Interviewer: A tryptophan set in a helix is the landmark of this site on the FKBP-type domain of mouse FKBP14, a peptidyl-prolyl cis-trans isomerase. The binder is a nanobody, and numbering runs sequentially along each chain.

The target sequence is: GDLMLVHYEGYLEKDGSLFHSTHKHNNGQPVWFTLGILEVLKGWDQGLKGMCVGEKRKLTVPPALGYGKEGKGKIPPESTLIFNIDLLEIR

The starting nanobody is: EVQLVESGGGLVQPGGSLRLSCAASGFTFSNYNMGWFRQAPGQEREFVALITSLFGVEDYSDSAKGRFTISRDNAKNTVYLQMNSLKPEDTGVYFCAARRPYRGRRLVVGYEYWGQGTQVTVSS

Predicted starting complex, target first:
């Protein structure tokens, strides 16, 4: 239920390619989201529990907790995703 | 001068399809979750669908699930609602709305900006 402010980078596990970085693709701006209400990927809702301000956490998100069999946009079907997440603020 | 402008409504037979569009301006579209609501005469405005800014996570009302698809194009500042297998019960004014992340994502009170609506009429 916490509102969180993060910087993150997302990669495809298959080939290590970057599909998004808040530093590079969001004008250097972090993003807000609410944890635990399926506003983000299931892998984020589960994997970011208990995260503290200032913590950096690496998540490996299997397809079942990500975009599944269909993929989305740049994310191919059945993709495992790697995220590096830096928690800046909790409200 | 925030604007949300819906289009694509009209009259359609039961079983038909419509695609609604909502063009946004006056705010940073890519930072907002976008939703569609509808209102039939004499009824309260009800949640139809939501797509988040982060990861494009989709949420649907029970009545929309399986028939409607929400999507967004951040490059065009536009959100869409593809409505298939339309029923007379889907008749109403459809509103585009924008919110920042917080609790109550299906609740009307959570949405900052609203469009004027586009009429959808499903009649034989």
């Amino acid at each position: 239920g916490d509102l969180m402010l993060v910087h993150y980078e997302g990669y495809l596990e298959k080939d290590g390619s970057l599909f998004h970085s808040t530093h590079k693709h969001n004008n250097g701006q972090p993003v807000w989201f609410t944890l635990g209400i399926l506003e983000v990927l299931k892998g984020w809702d589960q994997g970011l529990k208990g995260m503290c301000v200032g913590e950096k956490r690496k998540l490996t998100v299997p397809p079942a907790l990500g975009y599944g069999k269909e993929g989305k946009g740049k994310i191919p079907p059945e993709s495992t995703l790697i995220f590096n997440i830096d928690l800046l603020e909790i409200r | 001068e925030v604007q949300l402008v819906e289009s694509g409504g009209g009259l359609v037979q039961p079983g038909g399809s419509l695609r609604l569009s909502c063009a946004a301006s006056g705010f940073t579209f890519s930072n907002y979750n976008m939703g569609w609501f509808r209102q039939a005469p004499g009824q309260e405005r009800e949640f139809v669908a939501l797509i988040t800014s982060l990861f494009g996570v989709e949420d649907y009302s029970d009545s929309a699930k399986g028939r409607f698809t929400i999507s967004r194009d951040n490059a065009k500042n536009t959100v869409y609602l593809q409505m298939n297998s339309l029923k007379p019960e889907d008749t109403g004014v459809y509103f585009c709305a924008a919110r920042r992340p917080y609790r109550g994502r299906r609740l009307v009170v959570g949405y900052e900006y609203w469009g004027q609506g586009t009429q959808v009429t499903v009649s034989s």

What are the comparisons based on?

Designer: Every structure and binding outcome here is computed rather than measured. Each variant is compared with the baseline, the best design so far.

Interviewer: What does Leu54→Ile do in the binder's CDR2?

Designer: Predicted binding is about the same, so the baseline stays. The substitution moves a branch within a hydrophobic side chain. Neither design has a reliable placement on the target, so there are no contacts to compare.

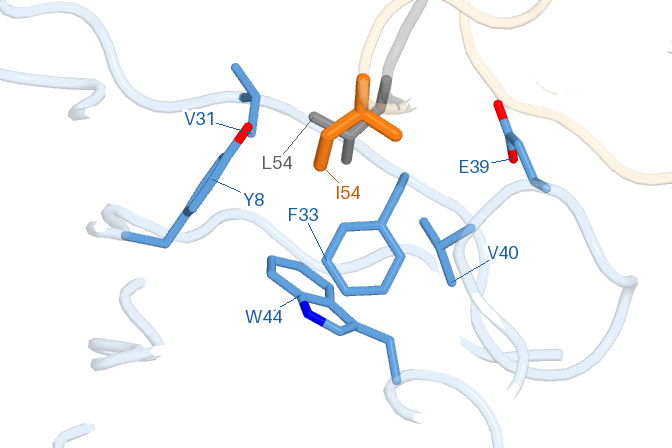
Leu54→Ile, with the old side chain gray, the new one orange and target residues, including Tyr8, Phe33 and Trp44, blue. In every panel, a dashed line is a polar contact in that particular model; only those that persist from model to model count as bonds in the text.

Interviewer: And Asn33→Phe + Arg103→Gly, in CDR1 and CDR3?

Designer: That is a predicted loss. A small polar residue becomes aromatic and a positive charge disappears, but the placement remains too uncertain to show which matters.

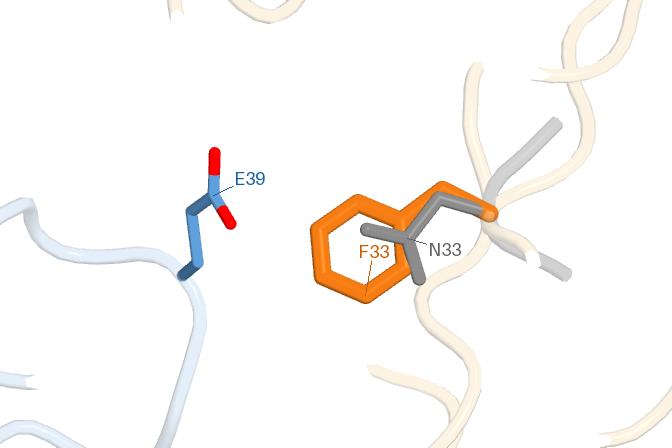
Asn33→Phe, shown with target Glu39.

Interviewer: What about Leu54→Lys + Arg105→Lys, in CDR2 and CDR3?

Designer: Predicted binding is weaker. Position 54 acquires a charge while 105 keeps one. The complex is still unresolved, so contacts offer no explanation.

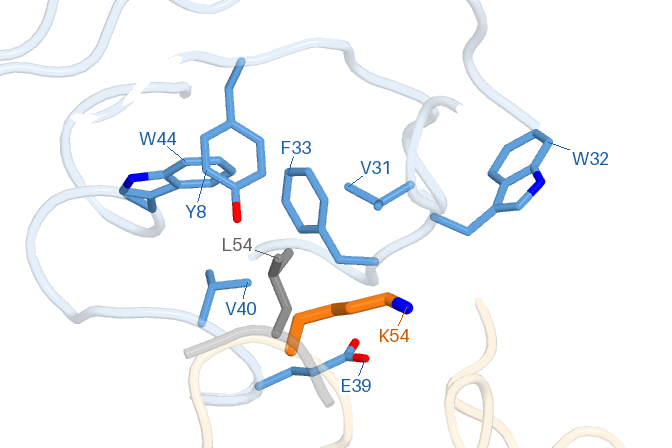
Leu54→Lys among target Tyr8, Val31, Phe33 and Trp44.

Interviewer: How does Arg99→Gly + Arg103→Leu fare?

Designer: It is computed to be unfavorable. CDR3 gives up two positive charges, again with no dependable interface to interpret.

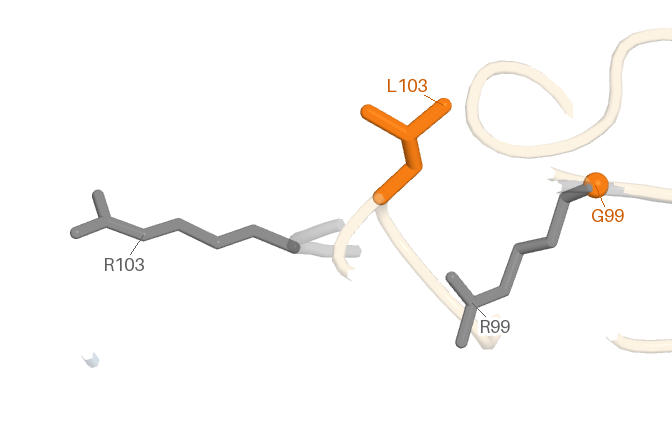
Arg99→Gly + Arg103→Leu in superimposed designs, with no target residue near enough to draw.

Interviewer: Back in CDR2, what comes of Phe55→Val + Val57→Tyr?

Designer: A predicted loss, leaving the starting design as the baseline. The loop loses an aromatic ring at 55 and gains one at 57, without settling anywhere definite on the target.

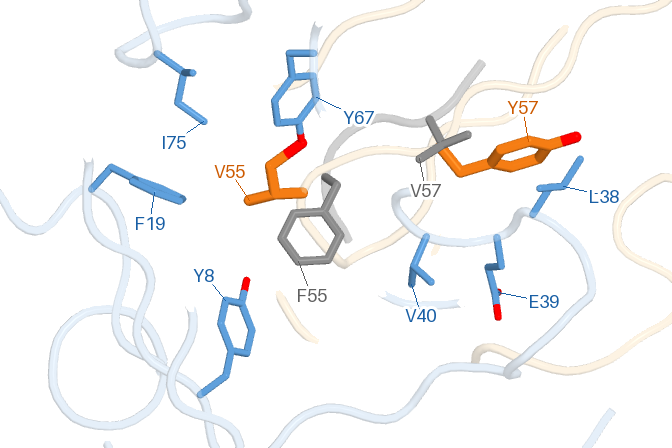
Phe55→Val + Val57→Tyr, with target Tyr8, Glu39, Val40 and Tyr67.

Interviewer: What happens with Pro101→Ser + Tyr102→Leu in CDR3?

Designer: Predicted binding is stronger, and this becomes the baseline. The nanobody now has a well-defined placement, with Leu102 against target Glu39. Ser101 makes no consistent contact. Removing proline may free the loop to take a better shape, though this variant cannot separate the two substitutions.

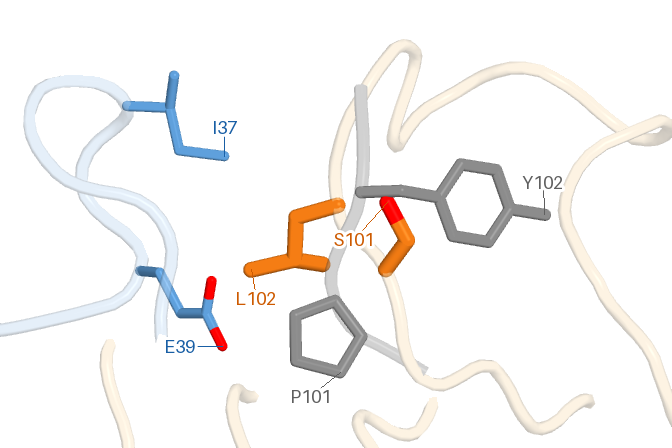
Pro101→Ser + Tyr102→Leu in superimposed designs, beside target Ile37 and Glu39.

Interviewer: From there, Phe55→Glu + Arg103→Ser?

Designer: That is a large predicted loss. In the baseline, Phe55 nestles among target Tyr8, Val40, Leu41, Trp44 and Phe83, and its backbone hydrogen-bonds to target Tyr67. Binder Arg103 bonds to the backbone of target Gly1. The variant has no reliable placement. A carboxylate probably suits that hydrophobic pocket poorly, but losing the arginine may contribute.

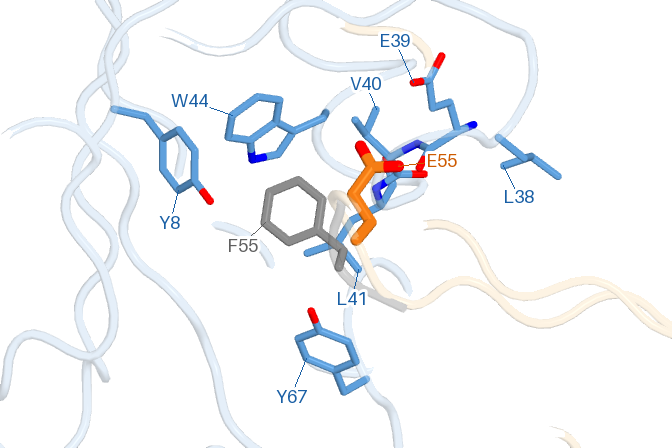
Phe55→Glu in superimposed designs, with target Tyr8, Val40, Leu41 and Trp44.

Interviewer: What does Leu102→Tyr do?

Designer: It brings a predicted gain and is carried forward. Leucine touches only target Glu39, whereas tyrosine lies along target Ile37, Leu38 and Glu39 and hydrogen-bonds to the Leu38 backbone. Binder Val57 also meets target Glu39, although binder Thr52 and Arg105 lose their bonds to the target backbone at Glu39 and Ile37. The broad ring and its hydrogen bond seem to outweigh those losses.

The baseline now differs from the start only by Pro101→Ser, which isolates that substitution as a predicted gain, perhaps through loop shape.

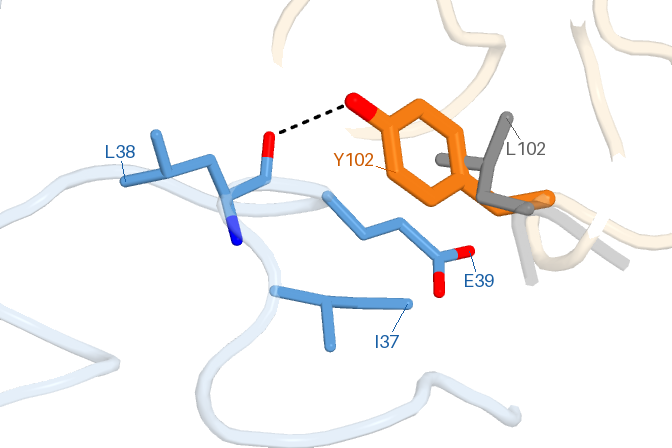
Leu102→Tyr beside target Ile37, Leu38 and Glu39.

Interviewer: How about Glu58→Tyr + Tyr102→Arg?

Designer: Predicted binding is much weaker. CDR2's Glu58 forms a salt bridge with target Lys72, which a neutral tyrosine cannot reproduce, and position 102 loses the ring that covers the target's 37–39 loop. The placement becomes uncertain, and either change could be responsible.

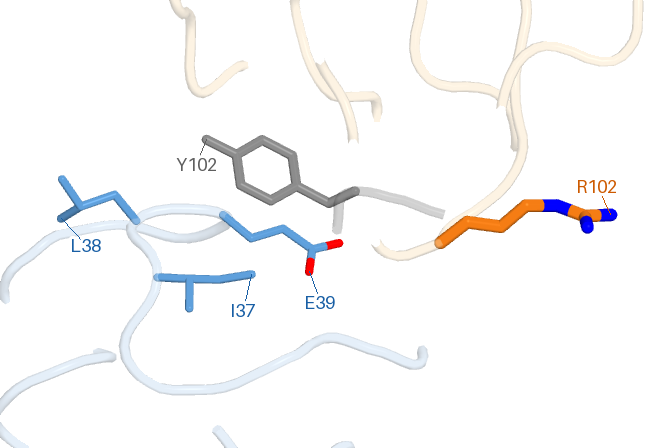
Tyr102→Arg in superimposed designs, with target Ile37, Leu38 and Glu39.

Interviewer: And Phe55→Tyr alone?

Designer: It is computed to be strongly unfavorable. Phe55 contacts target Tyr8, Val40, Leu41, Trp44, Tyr67 and Phe83, yet with one added hydroxyl the complex is no longer well defined. The pocket probably lacks either the room or a hydrogen-bond partner for that group.

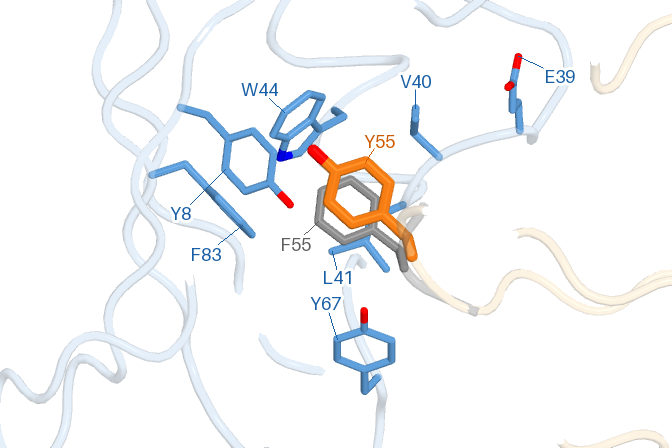
Phe55→Tyr in superimposed designs, among target Tyr8, Trp44, Tyr67 and Phe83.

Interviewer: What is the result of Leu54→Ile + Phe55→Leu?

Designer: A predicted gain, and both enter the baseline. Ile54 keeps leucine's contacts with target Tyr8, Val31, Phe33 and Val40, and adds Trp44. Leu55 stops packing against target Tyr67 but retains its backbone bond to it, along with the other pocket contacts. Binder Thr52 regains its bond to the target Glu39 backbone, and binder Val57 reaches target Leu41.

The two aliphatic side chains may let CDR2 seat more snugly. Neither earns the credit alone, since the earlier Leu54→Ile variant has a different background.

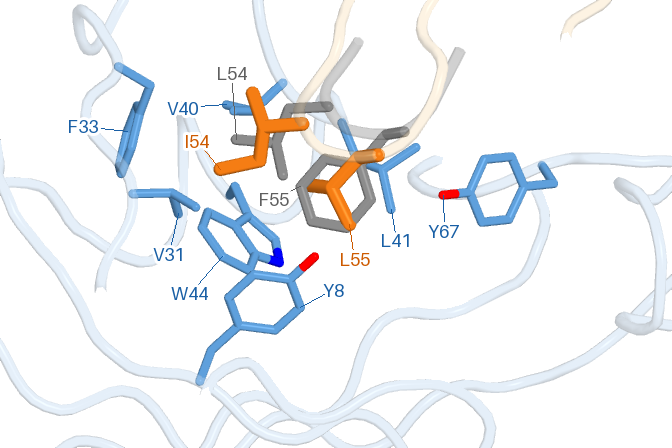
Leu54→Ile + Phe55→Leu, with target Tyr8, Phe33, Val40, Trp44 and Tyr67.

Interviewer: What about Glu58→Trp + Tyr102→Leu?

Designer: Predicted binding is far weaker. Trp58 rests against target Tyr67 and Glu70, but target Lys72 loses both the salt bridge and its bond to the backbone of binder Gly56. Leu102 again reaches only target Glu39. The new packing apparently cannot repay these combined losses.

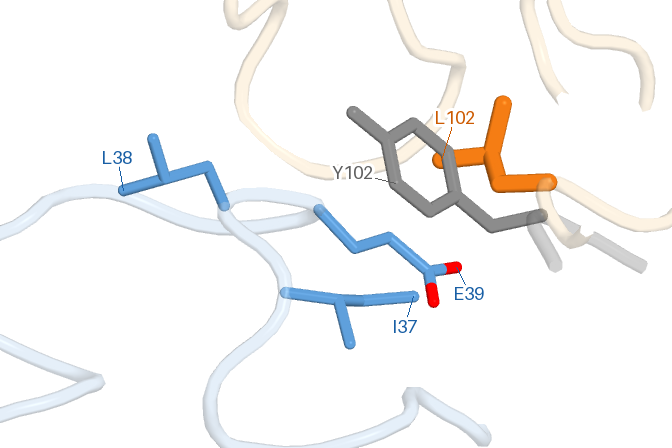
Tyr102→Leu beside target Ile37, Leu38 and Glu39.

Interviewer: How does Ile54→Met + Arg103→Lys compare?

Designer: It is a large predicted loss. Met54 touches the same target residues as isoleucine. Arg103 only grazes target Gly1, Thr34 and Ile37, and lysine grazes just Ile37. The clearest change is that binder Thr52 loses its packing and hydrogen bond with target Glu39. Methionine may seat CDR2 differently, but the contacts explain the size of the loss poorly.

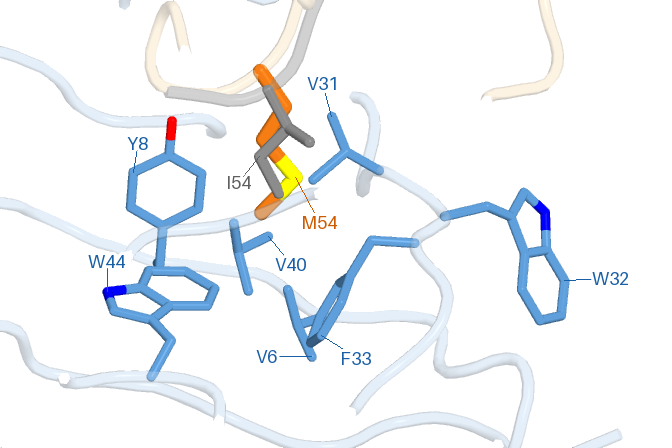
Ile54→Met among target Tyr8, Val31, Phe33, Val40 and Trp44.

Interviewer: And Ser30→Asp + Tyr102→Phe?

Designer: The pair is computed to be unfavorable. Phe102 still covers target Ile37, Leu38 and Glu39 but lacks the bond to the Leu38 backbone, suggesting that tyrosine's hydroxyl is useful. In CDR1, Ser30 brushes target Asn26, and aspartate brushes both His25 and Asn26, so the added charge could also matter.

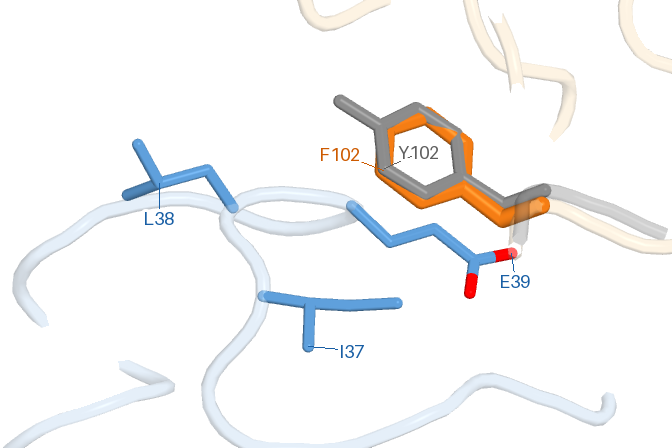
Tyr102→Phe with target Ile37, Leu38 and Glu39.

Interviewer: What follows from Leu55→Gly + Glu58→Asp?

Designer: Much weaker predicted binding, with no dependable placement. Glycine removes the side chain that fills the pocket, while aspartate keeps the charge but has less reach toward target Lys72. Either could plausibly hurt.

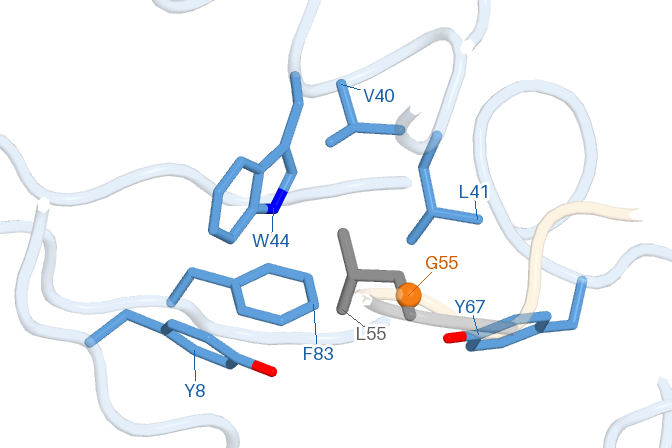
Leu55→Gly in superimposed designs, with target Tyr8, Leu41, Trp44 and Phe83.

Interviewer: What about Val57→His + Tyr102→Ile?

Designer: That is computed to be strongly unfavorable, and the nanobody shifts on the target. Val57 lies against target Glu39, Val40 and Leu41. Histidine keeps Val40, meets target Tyr67 and Lys72, and hydrogen-bonds to Tyr67. Ile102 touches only target Glu39.

New bonds link the binder's Leu55 backbone to target Lys72 and binder Asn74 to target Asn26, but Thr52 lets go of target Glu39, and Leu55 of target Leu41. The added polar contacts seem a poor exchange for the hold on the target's 37–41 loop.

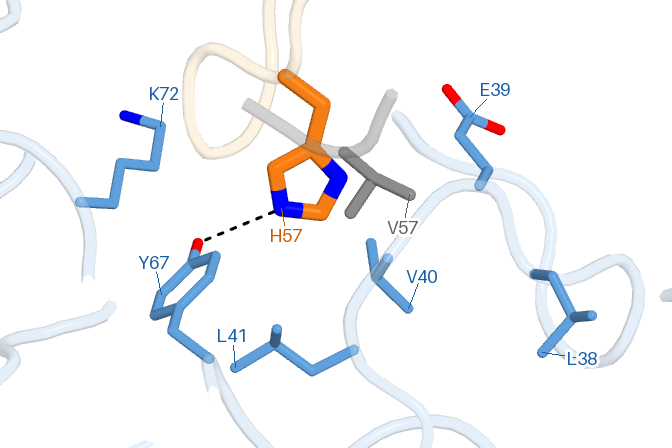
Val57→His with target Glu39, Val40, Leu41, Tyr67 and Lys72.

Interviewer: What does Asn33→Val do in the binder's CDR1?

Designer: It gives a large predicted loss. Neither side chain touches the target consistently, so contacts do not explain it. Asparagine might help support the binder's own loops.

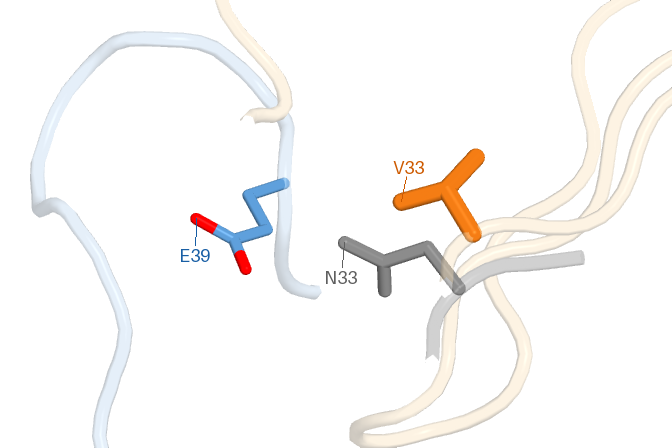
Asn33→Val, shown with target Glu39.

Interviewer: And Tyr102→Arg alone?

Designer: Predicted binding is far weaker. Tyrosine's packing on the target's 37–39 loop and its hydrogen bond vanish, and arginine merely skims target Thr34. Binder Asn33 and Ser101 gain bonds to target Glu39, and binder Arg105 to the target Leu38 backbone, but these apparently cannot replace the tyrosine.

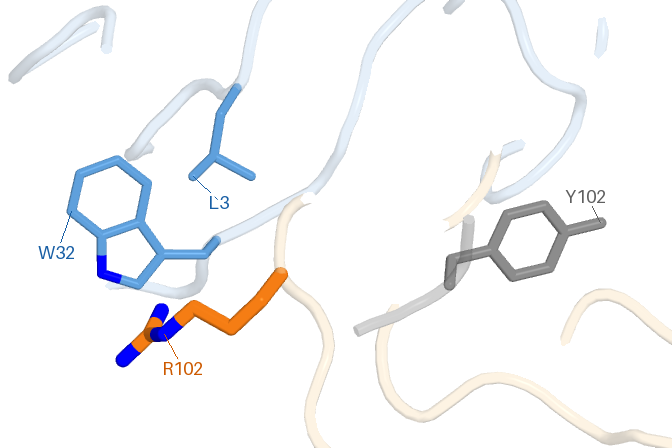
Tyr102→Arg in superimposed designs, with target Leu3 and Trp32.

Interviewer: Which design comes out best overall?

Designer: The one carrying Leu54→Ile + Phe55→Leu + Pro101→Ser. Its predicted binding is far stronger than the starting design's, and its interface is modelled with confidence.

Its sequence is: EVQLVESGGGLVQPGGSLRLSCAASGFTFSNYNMGWFRQAPGQEREFVALITSILGVEDYSDSAKGRFTISRDNAKNTVYLQMNSLKPEDTGVYFCAARRSYRGRRLVVGYEYWGQGTQVTVSS

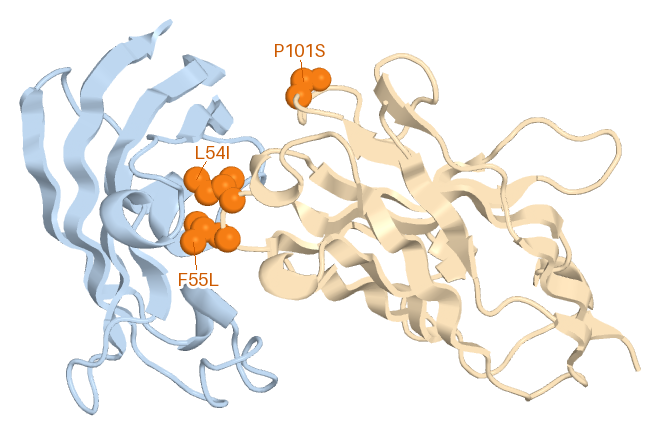
The whole final complex, with the target pale blue, the binder pale orange and the side chains that differ from the start as orange spheres.

Interviewer: So what does this target want from a binder?

Designer: The predictions favor a CDR2 that fills the hydrophobic pocket around target Trp44 with branched aliphatic side chains, Ile54 and Leu55, while Val57 lies against the target's 39–41 stretch. Polar contacts flank them: binder Thr52 bonds to the target Glu39 backbone, and binder Glu58 and the Gly56 backbone hold target Lys72. In CDR3 they favor Tyr102, offering a ring and a hydrogen bond to the target's 37–39 loop. They also prefer serine to proline at binder position 101 and asparagine to valine at 33, though neither makes steady contact.

The clearest things to avoid in the binder are tyrosine at 55 and arginine at 102. With less certainty, because the substitutions come in pairs, the predictions also disfavor charge at 54 or 55, methionine at 54, a very small side chain at 55, a ring at 57, and replacing Glu58.